Mutations in a nanobody directed at a DUF5626 domain-containing protein

The target was a DUF5626 domain-containing protein from Lactobacillus crispatus: MKRTLILLTSAIMSVSSITLINEKSYPTEVIATTTWKKGMPKRLIGNWRHRPDTLEIRKNSVYVMPDNGAAVSKTKRIISRRIKRNQYQYKVFWREGGSYTGKITIKHTKKGMYAVFEGTSYKKMRN

The starting nanobody, numbered sequentially along its chain like the target, was: DVQLQASGGGSVQAGGSLRLSCVASQNISRFNYMGWYRQVPGSQRERVALISEDKTDYAGSVEGRFTISRDNAKNSIYLQMNNLKPEDSAVYYCRAYGNPAYWGQGTQVTVSS

All structures and changes in binding described here were predicted by computation, and none was measured.

The first variant put lysine in place of Arg95 and arginine in place of Pro100, both in the nanobody's CDR3, and it ranked better than the starting sequence. Lys95 kept the salt bridge to the target's Asp53. Arg100 lay against target Tyr100, Phe117 and Glu118, as proline had, and added a salt bridge to Glu118. That charge pair may have outweighed polar contacts lost at nanobody Ser29, Glu53 and Asn99, although neither mutation was tested alone. This variant became the parent sequence, the best so far and the basis for further mutations.

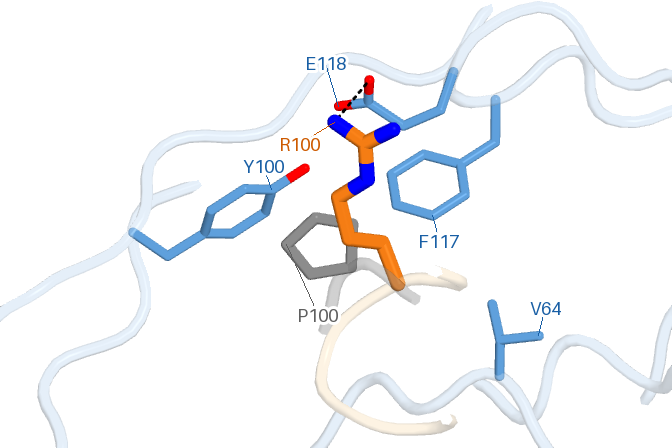
Arginine (orange, the new side chain) in place of Pro100 (gray, the old one), with target Val64, Tyr100, Phe117 and Glu118 in blue. Dashes in these pictures mark polar contacts in a single prediction; only those that persist from model to model count as bonds in the text.

With arginine in place of Lys95, leucine in place of Asn99 and serine in place of Arg100, predicted binding was greatly reduced. Arg95 still paired with target Asp53, and Leu99 extended its contacts beyond the target's Trp94 and Tyr100 to Val62, Val64 and Tyr90. Ser100, short and uncharged, touched only target Glu118 and made no salt bridge. Either the missing arginine or the branched leucine could have been responsible.

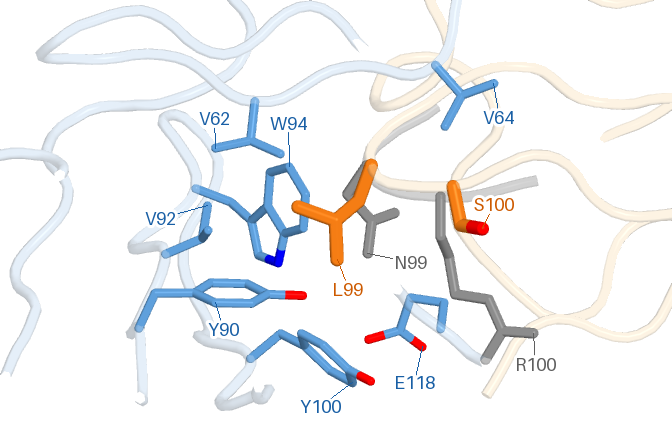
Leucine in place of Asn99 and serine in place of Arg100, near target Val62, Tyr90, Trp94, Tyr100 and Glu118.

Phenylalanine in place of Asn99, on its own, scored below the parent sequence. The ring added contacts with target Val62, Phe117 and Glu118, and the backbone formed a hydrogen bond with target Val64. However, the neighboring Arg100 lost its contact with the target's Tyr100, which suggested that the two large side chains competed for room.

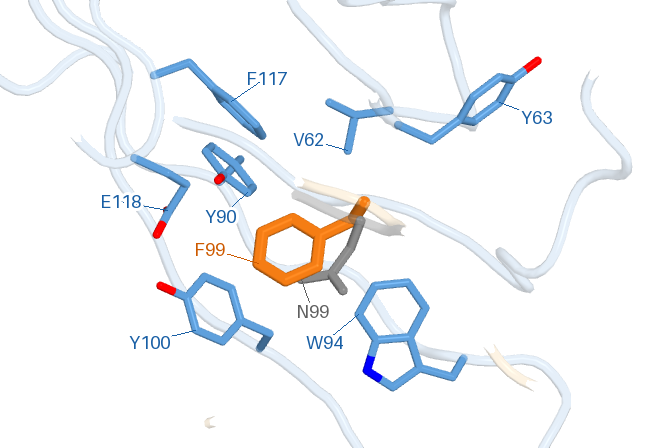
Phenylalanine in place of Asn99, among target Val62, Trp94, Tyr100, Phe117 and Glu118.

Alanine in place of Asn99 made the modelled interaction stronger. Its methyl group met the same target residues as asparagine, Trp94 and Tyr100, without bringing a polar amide against their rings. In CDR1, Asn27 and Ser29 gained hydrogen bonds to target Glu96, and Asn32 gained contact with target Met65. A small nonpolar residue seemed to let the nanobody settle more favorably, and Ala99 was carried into the parent sequence.

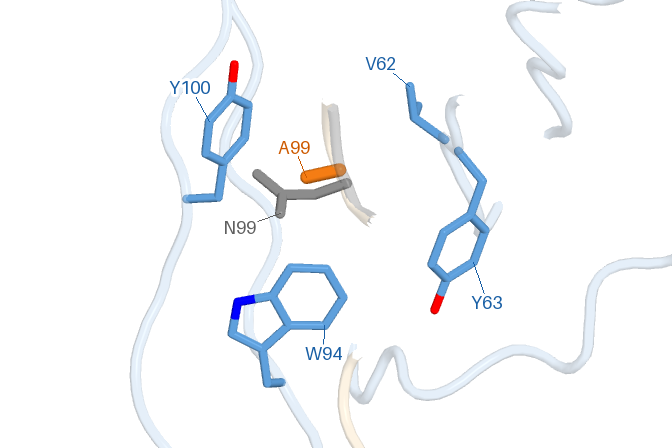
Alanine in place of Asn99, beside target Val62, Tyr63, Trp94 and Tyr100.

Asparagine in place of Asp57, in CDR2, left predicted binding essentially unchanged. Neither side chain made a steady contact with the target, so the removed charge had no evident partner. The parent sequence kept its aspartate.

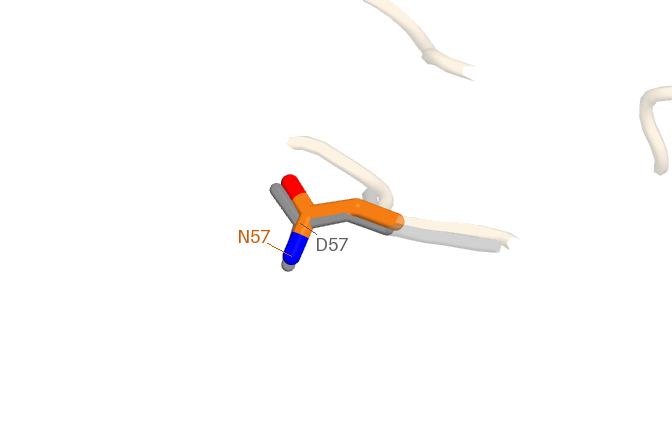
Asparagine in place of Asp57, with no target residue close enough to be drawn.

A variant with isoleucine in place of Asn32 and proline in place of Arg100 ranked far worse. Asn32, in CDR1, had rested against target Tyr63, Met65, Ala71 and Val72 and hydrogen-bonded to the backbone of Val72. An isoleucine side chain cannot make that bond, and proline cannot form the salt bridge to target Glu118. The variant could not be placed reliably on the target, so its contacts and the share due to each mutation remained unknown.

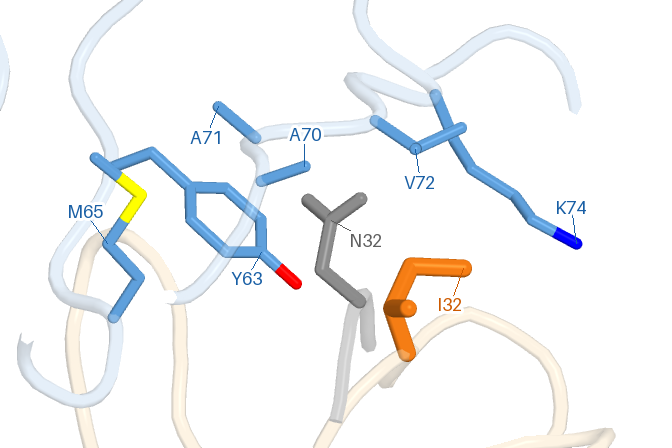
Isoleucine in place of Asn32, shown with target Tyr63, Met65, Ala71 and Val72.

Valine in place of both Gly98 and Tyr102, in CDR3, brought a large predicted loss. Gly98 had formed a backbone-to-backbone hydrogen bond with Val64, in a strand of the target, whereas Val98 only grazed that residue and Tyr63. Arg100 also lost its salt bridge. Nanobody Tyr102 had scarcely reached the target, and its replacement made no lasting contact, so position 98 was the likelier cause.

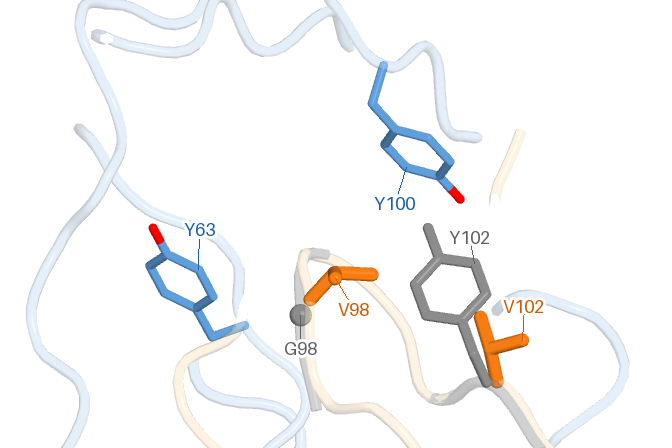
Valines in place of Gly98 and Tyr102, with target Tyr63 and Tyr100.

Valine in place of Gly98 alone also scored far below the parent sequence, showing that this mutation was sufficient for a large predicted loss. Here the backbone bond to target Val64 survived and the valine touched target Trp94, but CDR1 lost its hydrogen bonds to target Glu96 and its packing against Val72. Glycine allows close approach and backbone angles that valine resists, and the loop probably depended on one or both.

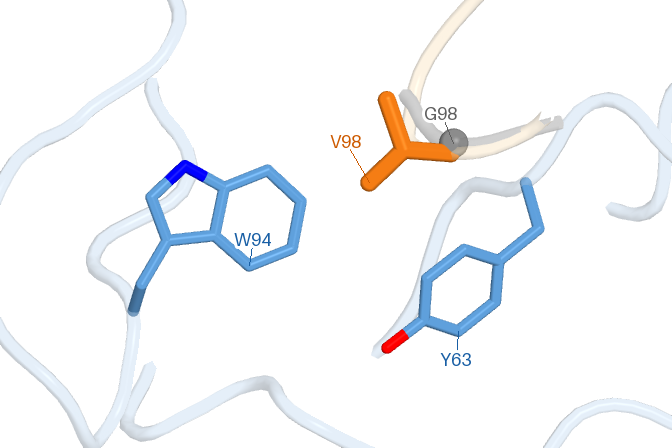
Valine in place of Gly98, next to target Tyr63 and Trp94.

Tyrosine in place of Asn27, in CDR1, ranked about level with the parent sequence and was not retained. The hydrogen bond from asparagine to target Glu96 disappeared, and tyrosine found no steady partner. That bond apparently contributed little, as is common where water can substitute.

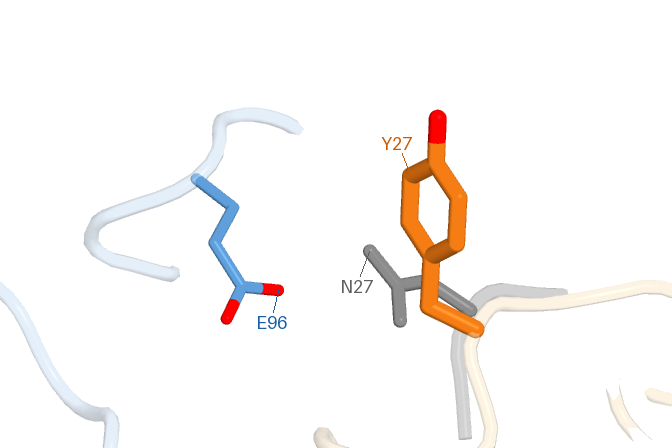
Tyrosine in place of Asn27, with target Glu96.

When lysine in place of Tyr33 was combined with methionine in place of Tyr97 and isoleucine in place of Ala99, the modelled interaction got weaker. The nanobody adopted a different pose. Both tyrosines had covered the target's Met65 and Pro66, with Tyr33 also bonded to the backbone of target Ala70. Now Lys33 paired with target Glu96, Met97 merely brushed target Ser73, and Ile99 lay across a broad nonpolar patch that included target Val62, Tyr90 and Trp94. The two rings may have helped to hold the original orientation, but the mutations could not be judged separately.

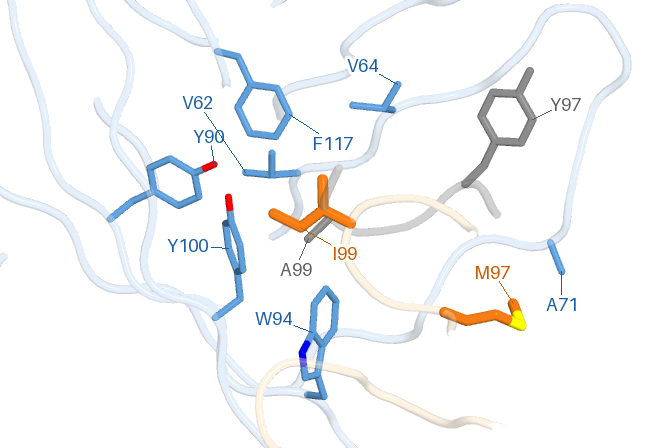
Isoleucine in place of Ala99 and methionine in place of Tyr97, with target Val62, Val64, Ala71, Tyr90, Trp94 and Tyr100.

Serine in place of Arg30, in CDR1, produced no appreciable predicted gain or loss. Arginine had lain against target Trp94 and hydrogen-bonded to the backbone of target Gly97, while serine barely reached target Lys74. Nearby hydrogen bonds to target Glu96 vanished too. These CDR1 contacts seemed dispensable, and the parent sequence stayed as it was.

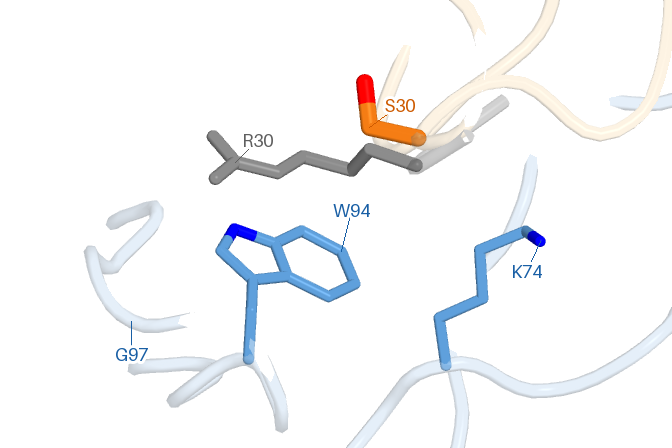
Serine in place of Arg30, near target Lys74, Trp94 and Gly97.

Isoleucine in place of Ala99, this time alone, ranked far worse. It added target Tyr90 to the contacts with Trp94 and Tyr100, but Arg100 again lost touch with the target's Tyr100, and Asn27 lost its hydrogen bond. As with phenylalanine, extra bulk appeared to disturb the neighboring arginine. The loss was larger for this smaller residue, so shape, perhaps branching close to the backbone, probably mattered as well as volume.

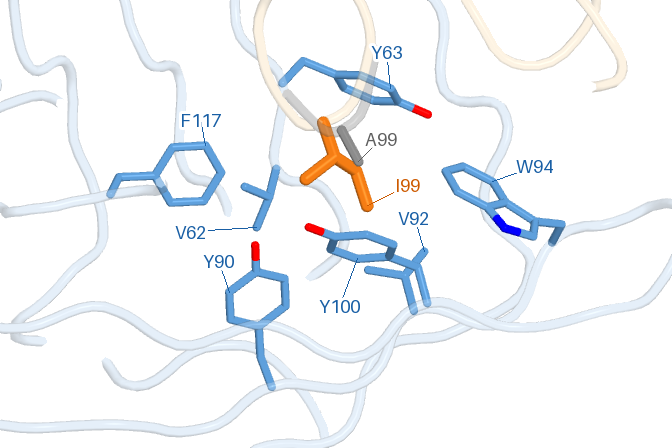
Isoleucine in place of Ala99, among target Val62, Tyr90, Trp94, Tyr100 and Phe117.

Predicted binding was about the same with phenylalanine in place of Tyr97, in CDR3. Removing the hydroxyl group abolished a hydrogen bond to target Asp53, while the ring stayed against target Val64, Met65 and Pro66. The useful part of this residue was therefore probably its ring. Tyrosine remained in the parent sequence.

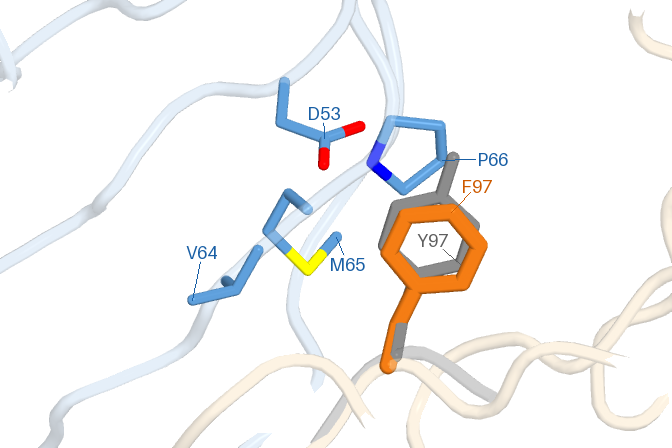
Phenylalanine in place of Tyr97, with target Asp53, Val64, Met65 and Pro66.

Lysine in place of both Asn27 and Ser29, together with isoleucine in place of Arg30, gave a predicted gain. The two polar residues had hydrogen-bonded to target Glu96; now Lys27 bonded to its backbone and Lys29 lay against it. Ile30 gave up arginine's bond to target Gly97, kept the contact with Trp94 and formed a hydrogen bond from its own backbone to target Tyr63. Tyr97 lost its bond to target Asp53. Positive charge near a glutamate and a nonpolar group against tryptophan were both plausible benefits, though no salt bridge appeared and no mutation was isolated. All three entered the parent sequence.

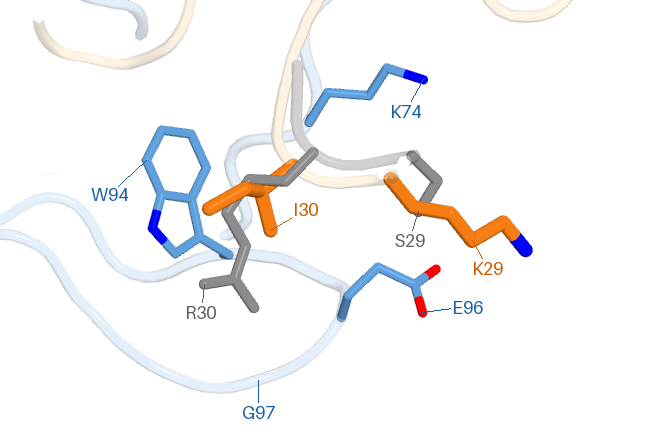
Isoleucine in place of Arg30 and lysine in place of Ser29, near target Lys74, Trp94, Glu96 and Gly97.

Arginine in place of Asn32 with histidine in place of Tyr33 scored far below this parent sequence. His33 preserved tyrosine's contacts and added others, including a hydrogen bond to target Tyr63. Arg32 bonded to the backbone of target Ala71 instead of Val72, and lost asparagine's packing against target Tyr63 and Met65. Lys27 and Ile30 lost their hydrogen bonds, and Ala99 left target Trp94. The long arginine may have fitted poorly in a site suited to a compact amide, although histidine could also have contributed.

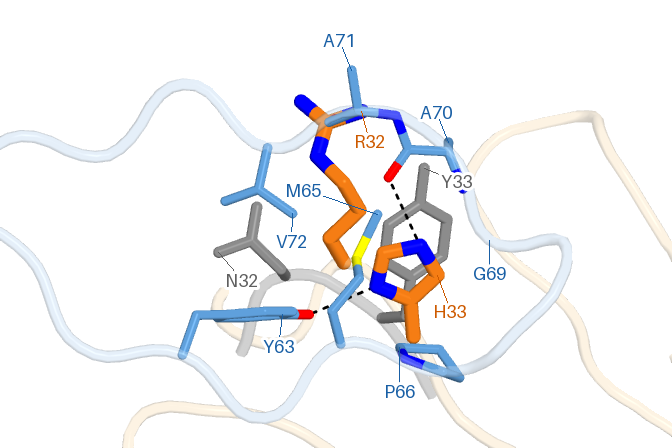
Histidine in place of Tyr33 and arginine in place of Asn32, with target Tyr63, Met65, Pro66, Ala70, Ala71 and Val72.

The modelled interaction became much weaker with leucine in place of Ile30, tyrosine in place of Arg100 and phenylalanine in place of Tyr102. Leu30 still touched target Trp94 but lacked the backbone bond to Tyr63, and Phe102 made no steady contact. The new tyrosine packed against the same target residues as arginine, yet could not form a salt bridge with Glu118. Asn32 and Tyr33 also lost contact with target Met65. The result was consistent with a need for positive charge at position 100, without establishing it.

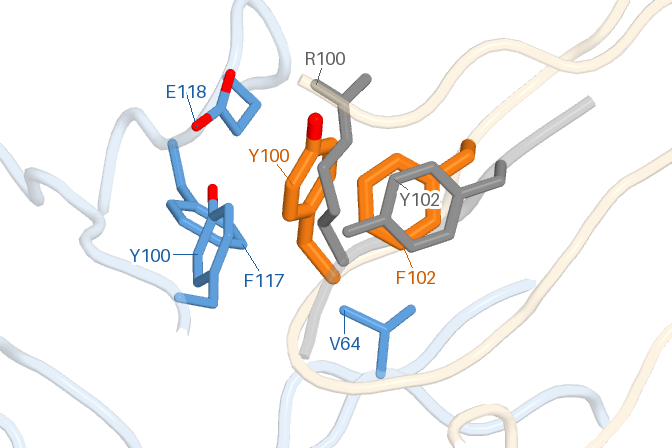
Tyrosine in place of Arg100 and phenylalanine in place of Tyr102, with target Val64, Tyr100, Phe117 and Glu118.

Lysine in place of Ala99 greatly reduced predicted binding. It touched the target's Tyr100 but no longer Trp94, and it found no acidic partner. In CDR1, Lys27 and Lys29 lost their contacts with target Glu96, and Ile30 its bond to target Tyr63. A long, charged side chain appeared ill suited to this aromatic site.

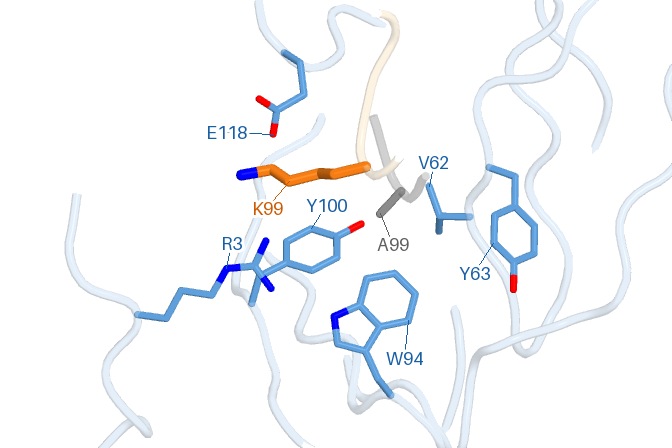
Lysine in place of Ala99, near target Val62, Tyr63, Trp94, Tyr100 and Glu118.

Phenylalanine in place of Leu50, in CDR2, ranked far worse than the parent sequence. Both side chains lay against target Pro66. Tyr97 regained its contacts with target Asp53, while Ile30 lost its bond to target Tyr63. The larger ring may have shifted the nanobody, but these modest differences did not explain the size of the loss.

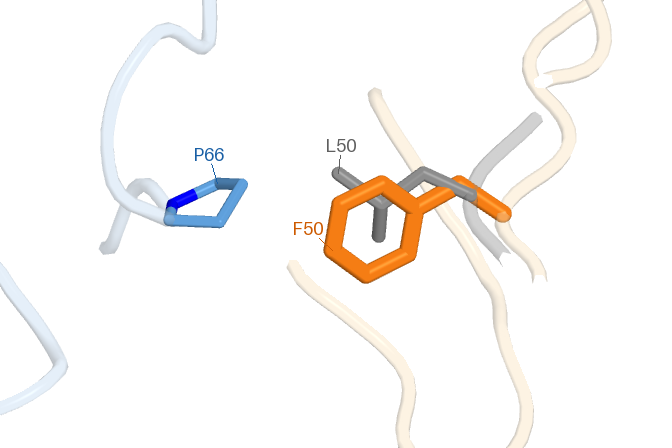
Phenylalanine in place of Leu50, beside target Pro66.

The best design overall carried Lys27, Lys29, Ile30, Lys95, Ala99 and Arg100. It ranked far better than the starting nanobody, and its interface was predicted with confidence. Its sequence was: DVQLQASGGGSVQAGGSLRLSCVASQKIKIFNYMGWYRQVPGSQRERVALISEDKTDYAGSVEGRFTISRDNAKNSIYLQMNNLKPEDSAVYYCKAYGARAYWGQGTQVTVSS

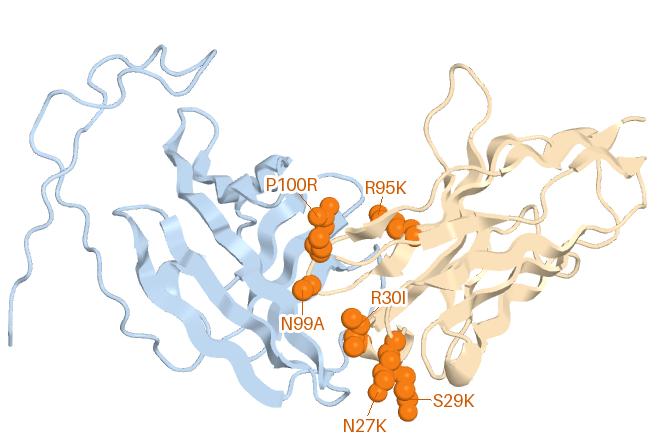
The whole final complex, with the target in pale blue, the nanobody in pale orange and the side chains that differ from the start as orange spheres.

The predictions favored a CDR3 lying close to the target strand around Val64, with glycine at nanobody position 98 and alanine at 99, facing the target's Trp94 and Tyr100. Around these, they favored an aromatic ring at 97, arginine at 100 to pair with target Glu118, and a positive residue at 95 opposite target Asp53. The target's stretch from Met65 to Val72 was best served by the compact, polar Asn32, the ring of Tyr33 and leucine at 50, while nanobody Glu53 paired with target Lys74. Lysines at 27 and 29 near target Glu96 and isoleucine at 30 against target Trp94 were favored as a group. The evidence for positions 27, 29, 30, 32, 33, 95 and 100 came wholly or chiefly from combined mutations, and Glu53 was never varied.

The changes to avoid, according to the predictions, were valine at 98, bulky or charged side chains at 99, phenylalanine at 50 and, less certainly, removal of Arg100 or Asn32. Position 57 and the hydroxyl group of Tyr97 mattered little. Additional contacts often came with a lower ranking, and the modelled target favored side chains that fitted without disturbing their neighbors.